User: What is the target? Here are the sequences.

Target: MHIRRGITAAALAAVTATAGITLAAPAAYASNTTSSTVYKFYPGGGYKSTRTGEIDFVVTTTRDSKGDLVSASGTLSGHNNIQGQALGINMNFTQPYASGSSAGFTLTGKVVLQACIAKKLPVCGPSGTITFTDTVLKYGPQTPATAKSSNGNLWPIFSTP

Starting binder: SNEVEMKDLAVLYQEVVFKGDKESVKNLKDRVEEYKKLKKKSANLIEILSILEDYIAEVEKEM

Advisor: It is Repetin, from Streptomycetaceae, possibly just one domain, and the binder is a helical minibinder of 63 residues. All structures and outcomes here are computed, with no experimental confirmation.

User: Where is the site?

Advisor: It spans strands and loops. The binder's first helix lies along the target's Ala115 to Ile117 and Val123 to Pro126, reaching Pro43, Leu113 and Trp155. Its third helix touches the target's Ile117, Leu121 and the loop around Tyr47. Each variant is compared with the parent sequence, the best design so far.

User: What happens on changing the binder's aspartate 21 to leucine?

Advisor: Predicted binding is much weaker, and no reliable pose emerges. Asp21 only grazes the target's Tyr47, so contacts explain little. It may instead support the binder's own loop.

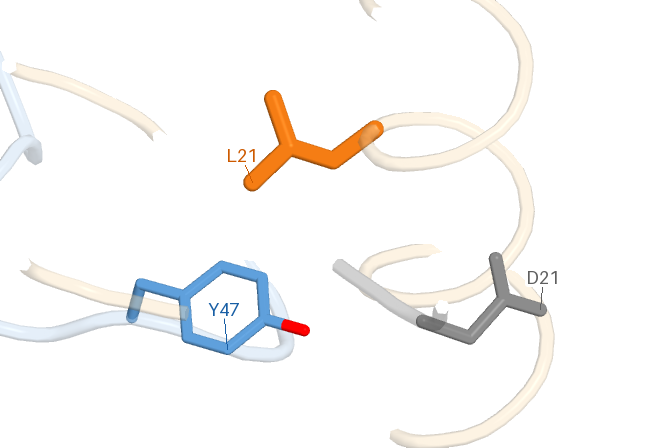
Aspartate 21 to leucine, overlaid on the parent's pose near Tyr47, with the old side chain gray, the new orange and target residues blue. Dashes in these pictures mark polar contacts in a single prediction; the text goes by what most predictions agree on, which may be fewer bonds.

User: And glutamine 14 to isoleucine?

Advisor: Predicted affinity decreases. In the first helix, Gln14 rests against the target's Ala115, Gly125 and Pro126 and hydrogen-bonds to the Pro126 backbone. Isoleucine reaches the target's Leu154 but cannot make that bond, which may matter.

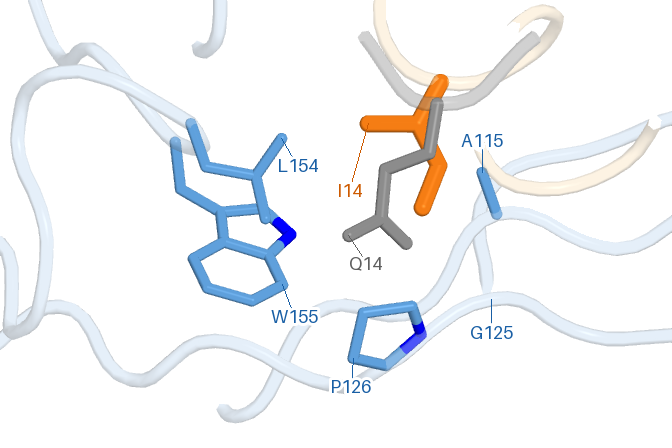
Glutamine 14 to isoleucine, near the target's Ala115, Gly125, Pro126 and Leu154.

User: What about valine 25 to aspartate, tyrosine 55 to lysine and glutamate 62 to aspartate?

Advisor: Together they are predicted to destabilize the complex greatly, leaving the binder's placement uncertain. In the parent, Val25 touches the target's Tyr47, Tyr55 its Thr50, and Glu62 hydrogen-bonds to its Lys48 and Ser49. New charges or the shorter acid could each be responsible.

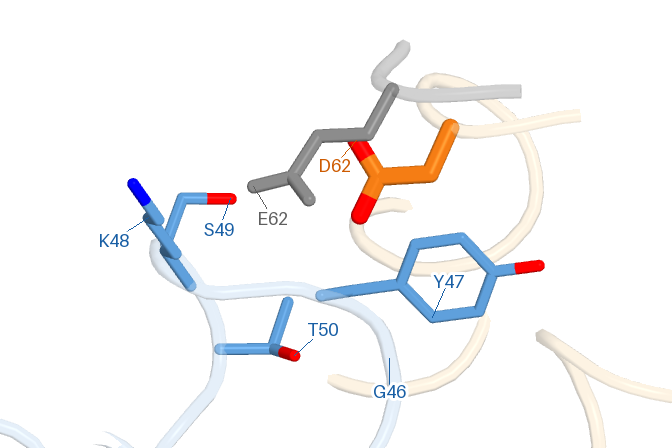
Glutamate 62 to aspartate, overlaid on the parent's pose beside target residues Gly46 to Thr50.

User: Alanine 10 to glutamate?

Advisor: Predicted affinity falls sharply, with no dependable pose. Ala10, in the first helix, sits against the target's Val123 and Cys124, a nonpolar spot that probably suits a long, charged side chain poorly.

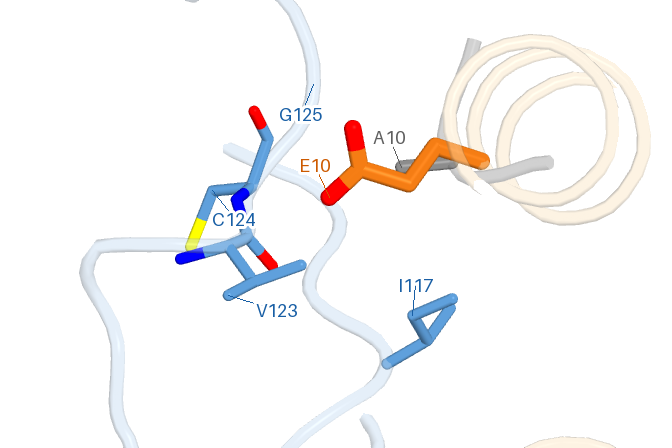
Alanine 10 to glutamate, near the target's Val123 and Cys124.

User: And alanine 10 to methionine?

Advisor: This is predicted to weaken binding greatly. Methionine adds contacts with the target's Cys116 and Ile117, but the binder's Met6 loses the target's Val123. Bulk here seems costly even without charge.

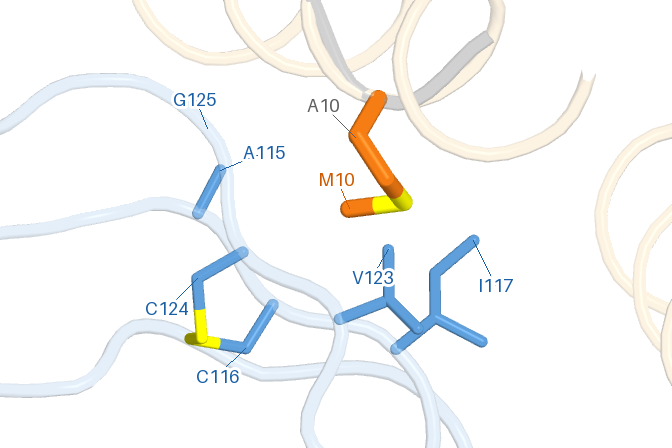
Alanine 10 to methionine, among the target's Cys116, Ile117, Val123 and Cys124.

User: How about tyrosine 13 to leucine, phenylalanine 18 to proline and aspartate 21 to serine?

Advisor: Predicted binding is weaker. Leu13 trades the target's Cys116 for Leu87. Pro18 keeps a backbone bond to the target's Gly45 but loses the phenyl ring's contacts with Pro43 and Leu113, while Ser21 makes no lasting contact. Lost aromatic packing is plausible, though no change is isolated.

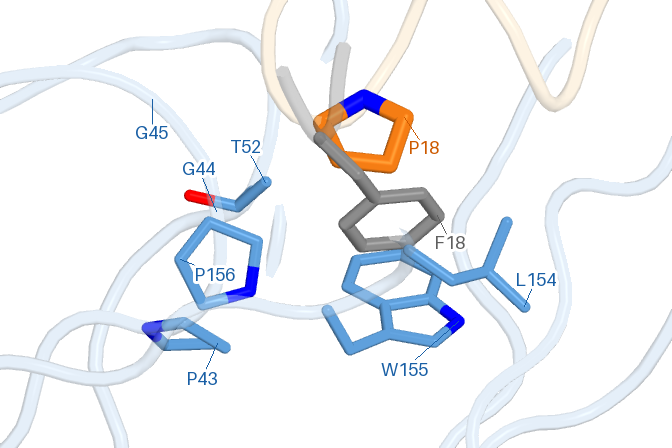
Phenylalanine 18 to proline, near the target's Pro43, Gly45, Leu154 and Trp155.

User: Alanine 10 to glutamate, with tyrosine 55 to arginine and glutamate 58 to aspartate?

Advisor: The combination is predicted to destabilize the complex. Glu10 hydrogen-bonds to the target's Gly125 backbone, Arg55 leaves Thr50 to bond with the Cys116 and Ile117 backbone, and Asp58 hardly reaches the target. The loss is smaller than with Glu10 alone, so the accompanying changes may partly compensate.

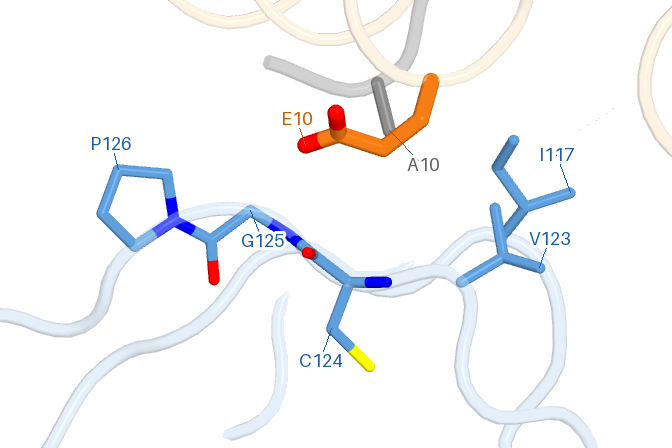
Alanine 10 to glutamate, beside the target's Val123, Cys124 and Gly125.

User: What does glutamine 14 to leucine do?

Advisor: Predicted affinity drops steeply, and the pose becomes unreliable. Like isoleucine, leucine lacks the polar group that bonds to the target's Pro126 backbone. Why it fares worse is unclear.

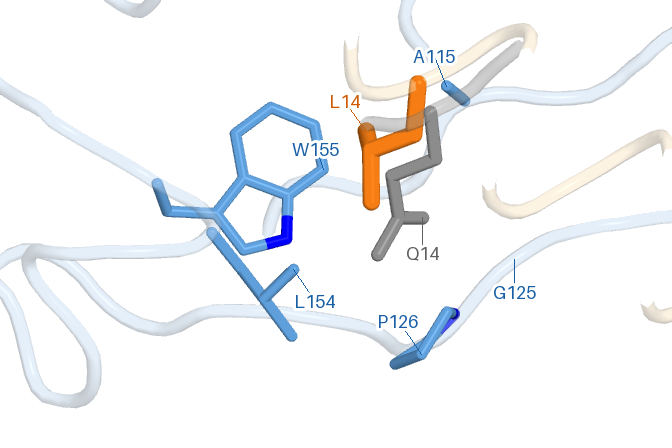
Glutamine 14 to leucine, near the target's Ala115, Gly125 and Pro126.

User: Tyrosine 13 to arginine, phenylalanine 18 to tyrosine and glutamate 62 to methionine?

Advisor: These are predicted to weaken binding. Arg13 replaces packing on the target's Ala115 to Ile117 with bonds to the Gly88 and Cys116 backbone. Tyr18 leaves the target's Pro43, Leu113 and Trp155 for Leu154, and Met62 loses glutamate's hydrogen bonds. Any of these could contribute.

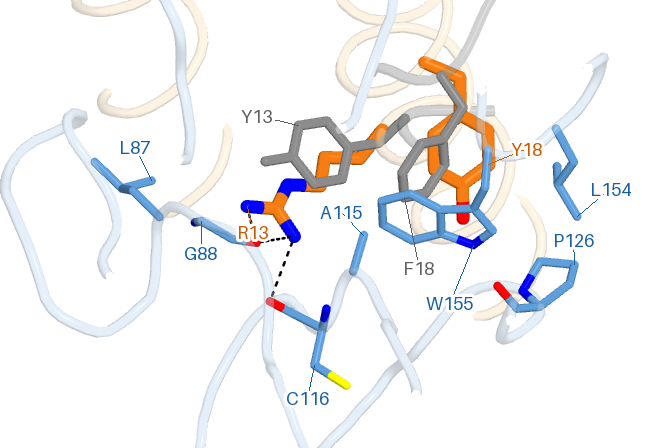
Phenylalanine 18 to tyrosine and tyrosine 13 to arginine, near the target's Gly88, Cys116, Leu154 and Trp155.

User: Alanine 10 to proline?

Advisor: Predicted affinity decreases. Proline keeps the target's Val123 and Cys124 and adds Ile117, but it lacks the backbone NH that helices use for hydrogen bonding, so it may strain the first helix.

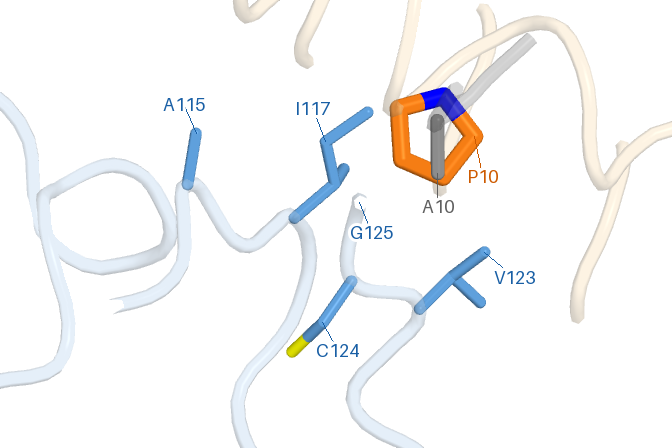
Alanine 10 to proline, beside the target's Ile117, Val123 and Cys124.

User: What about alanine 10 to leucine, tyrosine 13 to histidine and glutamine 14 to methionine?

Advisor: Predicted binding is far weaker. The pose moves, with Leu10 touching more of the target, His13 hardly engaging it, and Met14 leaving the target's Pro126 for Leu113 and Gln114. The binder's Met6 again loses the target's Val123, which fits crowding at position 10 without proving it.

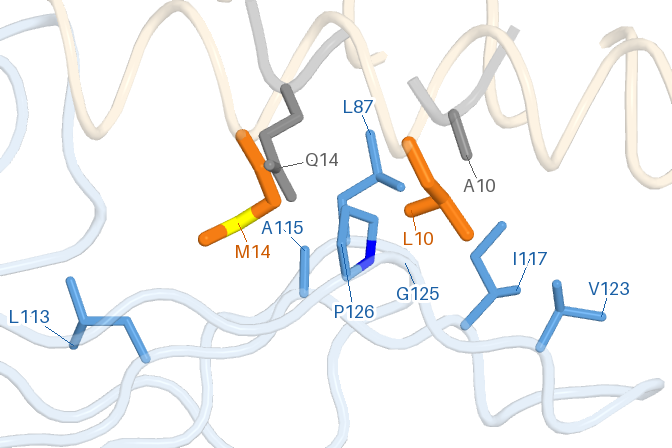
Alanine 10 to leucine and glutamine 14 to methionine, near the target's Leu113, Ala115, Val123 and Pro126.

User: And glutamate 58 to aspartate alone?

Advisor: This is predicted to strengthen binding, and the variant becomes the parent sequence. In the third helix, Glu58 grazes the target's Ser49, whereas Asp58 grazes its Arg51. The binder's Tyr55 and Val59 also leave the target's Thr50. An acid near arginine may help, but such faint contact does not explain the gain.

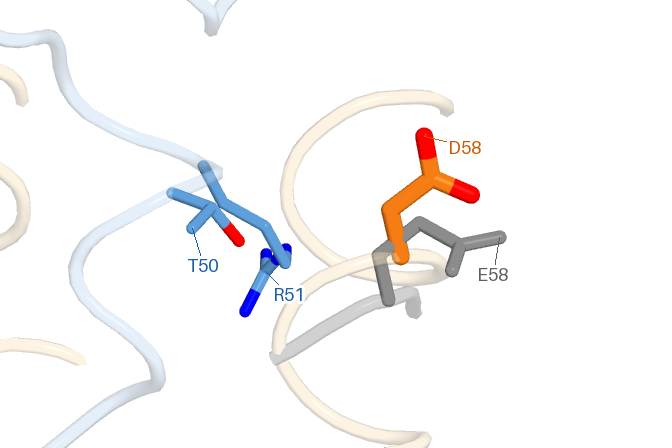
Glutamate 58 to aspartate, near the target's Thr50 and Arg51.

User: Valine 59 to threonine?

Advisor: Predicted affinity is essentially unchanged, so the parent stays. Valine only brushes the target's Tyr47 and Arg51, while threonine's hydroxyl allows a hydrogen bond to Arg51. The binder's Phe18 loses its backbone bond to the target's Gly45, perhaps offsetting that.

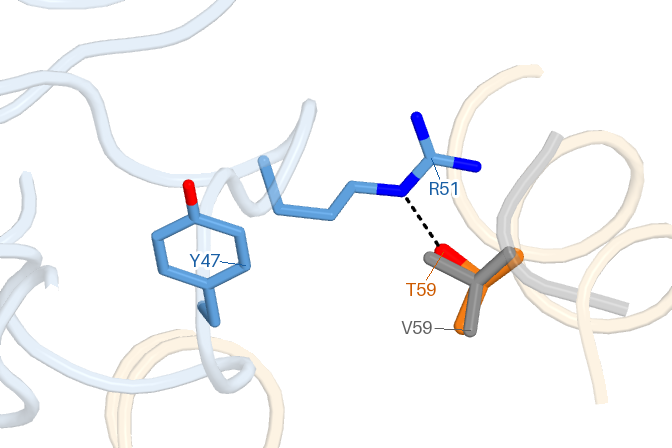
Valine 59 to threonine, beside the target's Tyr47 and Arg51.

User: Glutamine 14 to threonine, glutamate 34 to lysine and glutamate 47 to glutamine?

Advisor: The set is predicted to stabilize the complex, and all three carry into the parent sequence. Thr14 touches only the target's Pro126, giving up glutamine's bonds to the Ala115 and Pro126 backbone, so those appear dispensable here. Lys34, in the second helix, makes no lasting contact, and Gln47, in the third, skims the target's Ala118. A compact residue at 14 or less negative charge might help, but the credit cannot be divided.

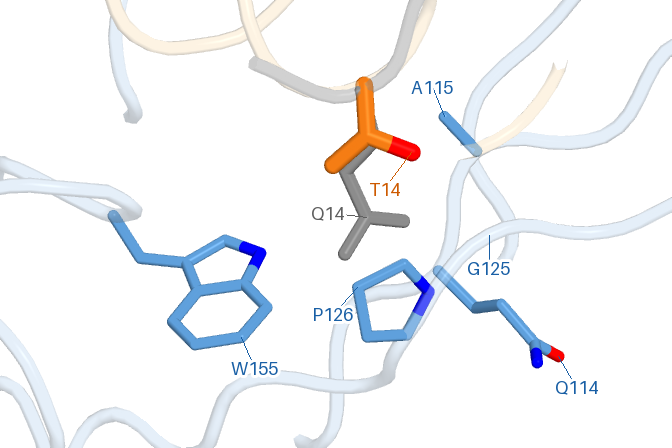
Glutamine 14 to threonine, near the target's Ala115, Gly125, Pro126 and Trp155.

User: Tyrosine 13 to leucine, lysine 19 to tyrosine and isoleucine 51 to phenylalanine?

Advisor: Predicted affinity decreases greatly. The binder shifts, Leu13 loses the target's Cys116, and Tyr19 moves from Leu154 to Trp155 and Pro156. Phe51 abandons the target's Leu87, Ile117 and Ala118 for Ala86. Its ring may fit poorly there, though the other changes could share responsibility.

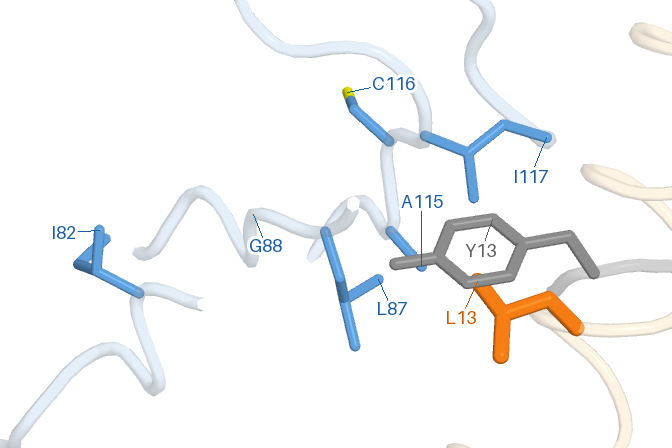
Tyrosine 13 to leucine, near the target's Leu87, Ala115, Cys116 and Ile117.

User: Lysine 22 to leucine?

Advisor: Predicted binding is weaker. Lys22, in the second helix, has no persistent target contact, while leucine rests on the target's Tyr47. That added contact leaves the loss unexplained.

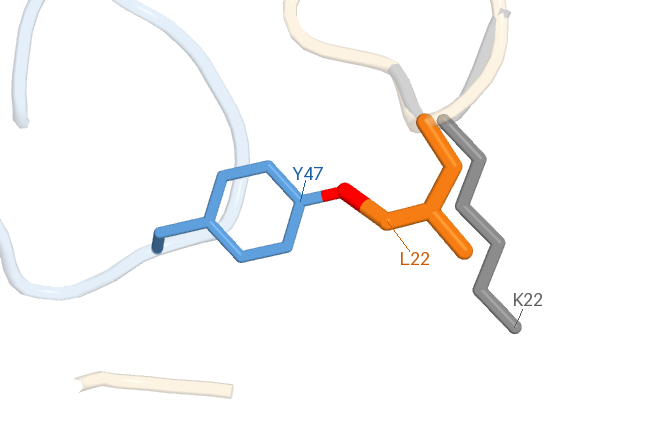
Lysine 22 to leucine beside the target's Tyr47, with the parent overlaid on the variant's pose.

User: Threonine 14 to phenylalanine?

Advisor: It is predicted to destabilize the complex. The ring extends beyond the target's Pro126 to Ala115, Ser127 and Gly128, while the binder's Phe18 loses the target's Pro43 and its bond to Gly45. The larger side chain seems to displace its neighbor.

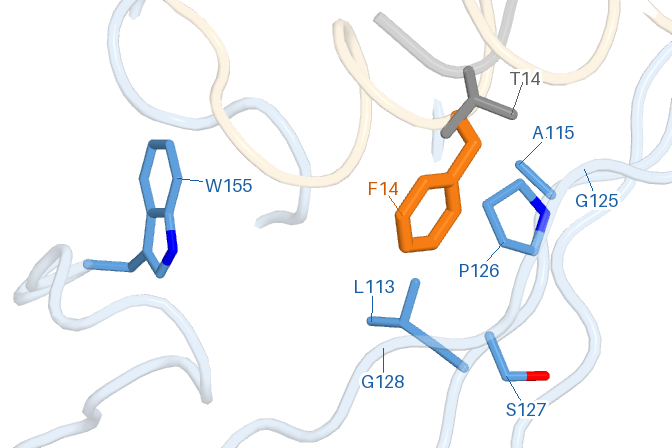
Threonine 14 to phenylalanine, near the target's Ala115, Pro126, Ser127 and Gly128.

User: Alanine 10 to methionine, phenylalanine 18 to leucine and valine 25 to threonine?

Advisor: Predicted binding is much weaker. In a shifted pose, Met10 again reaches the target's Cys116 and Ile117 as the binder's Met6 loses Val123. Leu18 loses the target's Pro43 and Ile89, and Thr25 makes no lasting contact. Met10 was costly alone, so it may account for much of this.

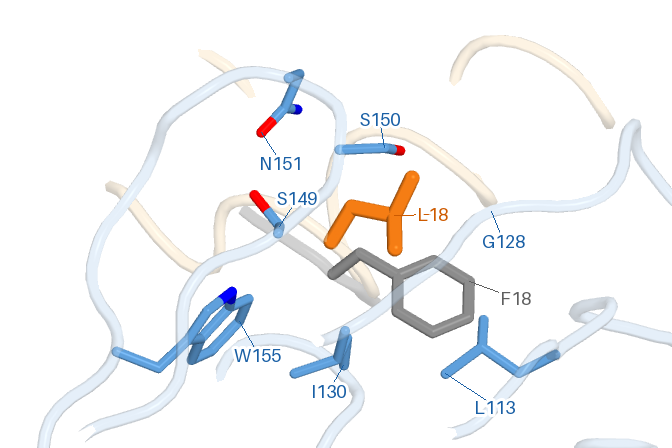
Phenylalanine 18 to leucine, near the target's Leu113, Ile130, Ser149 and Trp155, with the parent overlaid on the variant's pose.

User: Which design is best overall?

Advisor: The one combining glutamine 14 to threonine, glutamate 34 to lysine, glutamate 47 to glutamine and glutamate 58 to aspartate. Its predicted binding is much stronger than the starting binder's, with a confidently modelled interface.

Final binder: SNEVEMKDLAVLYTEVVFKGDKESVKNLKDRVEKYKKLKKKSANLIQILSILEDYIADVEKEM

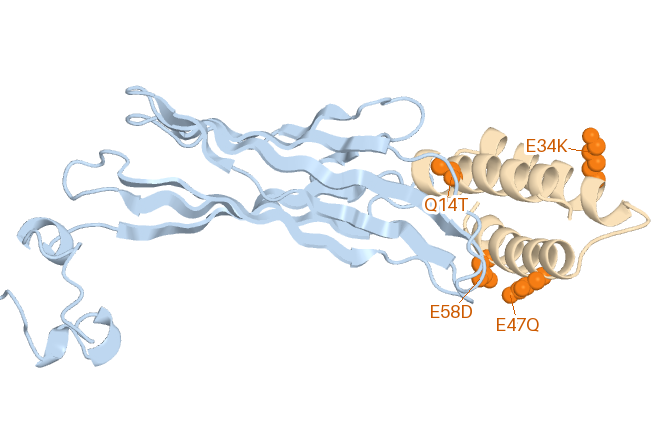
The final complex, with the target pale blue, the binder pale orange and side chains differing from the start as orange spheres.

User: So what does this target want from a binder?

Advisor: The predictions favor a largely nonpolar face with closely fitted side chains. In the first helix, that means Met6 and a small Ala10 against the target's Val123, and a compact, polar Thr14 beside its Pro126. Aromatic Tyr13 covers the target's Leu87 and Ala115 to Ile117, and Phe18 meets its Pro43, Ile89, Leu113 and Trp155. Both rings are replaced only in combinations, so their importance is less certain.

In the third helix, aliphatic Ile48, Ile51 and Leu52 surround the target's Ile117. Acids suit the end near its Arg51, where Asp58 lies and Glu62 forms a salt bridge.

The predictions disfavor bulk, charge or proline at binder position 10, large hydrophobic residues at 14, and leucine at 21 or 22. Extra contacts alone are a poor guide, since several variants gain them while predicted affinity falls.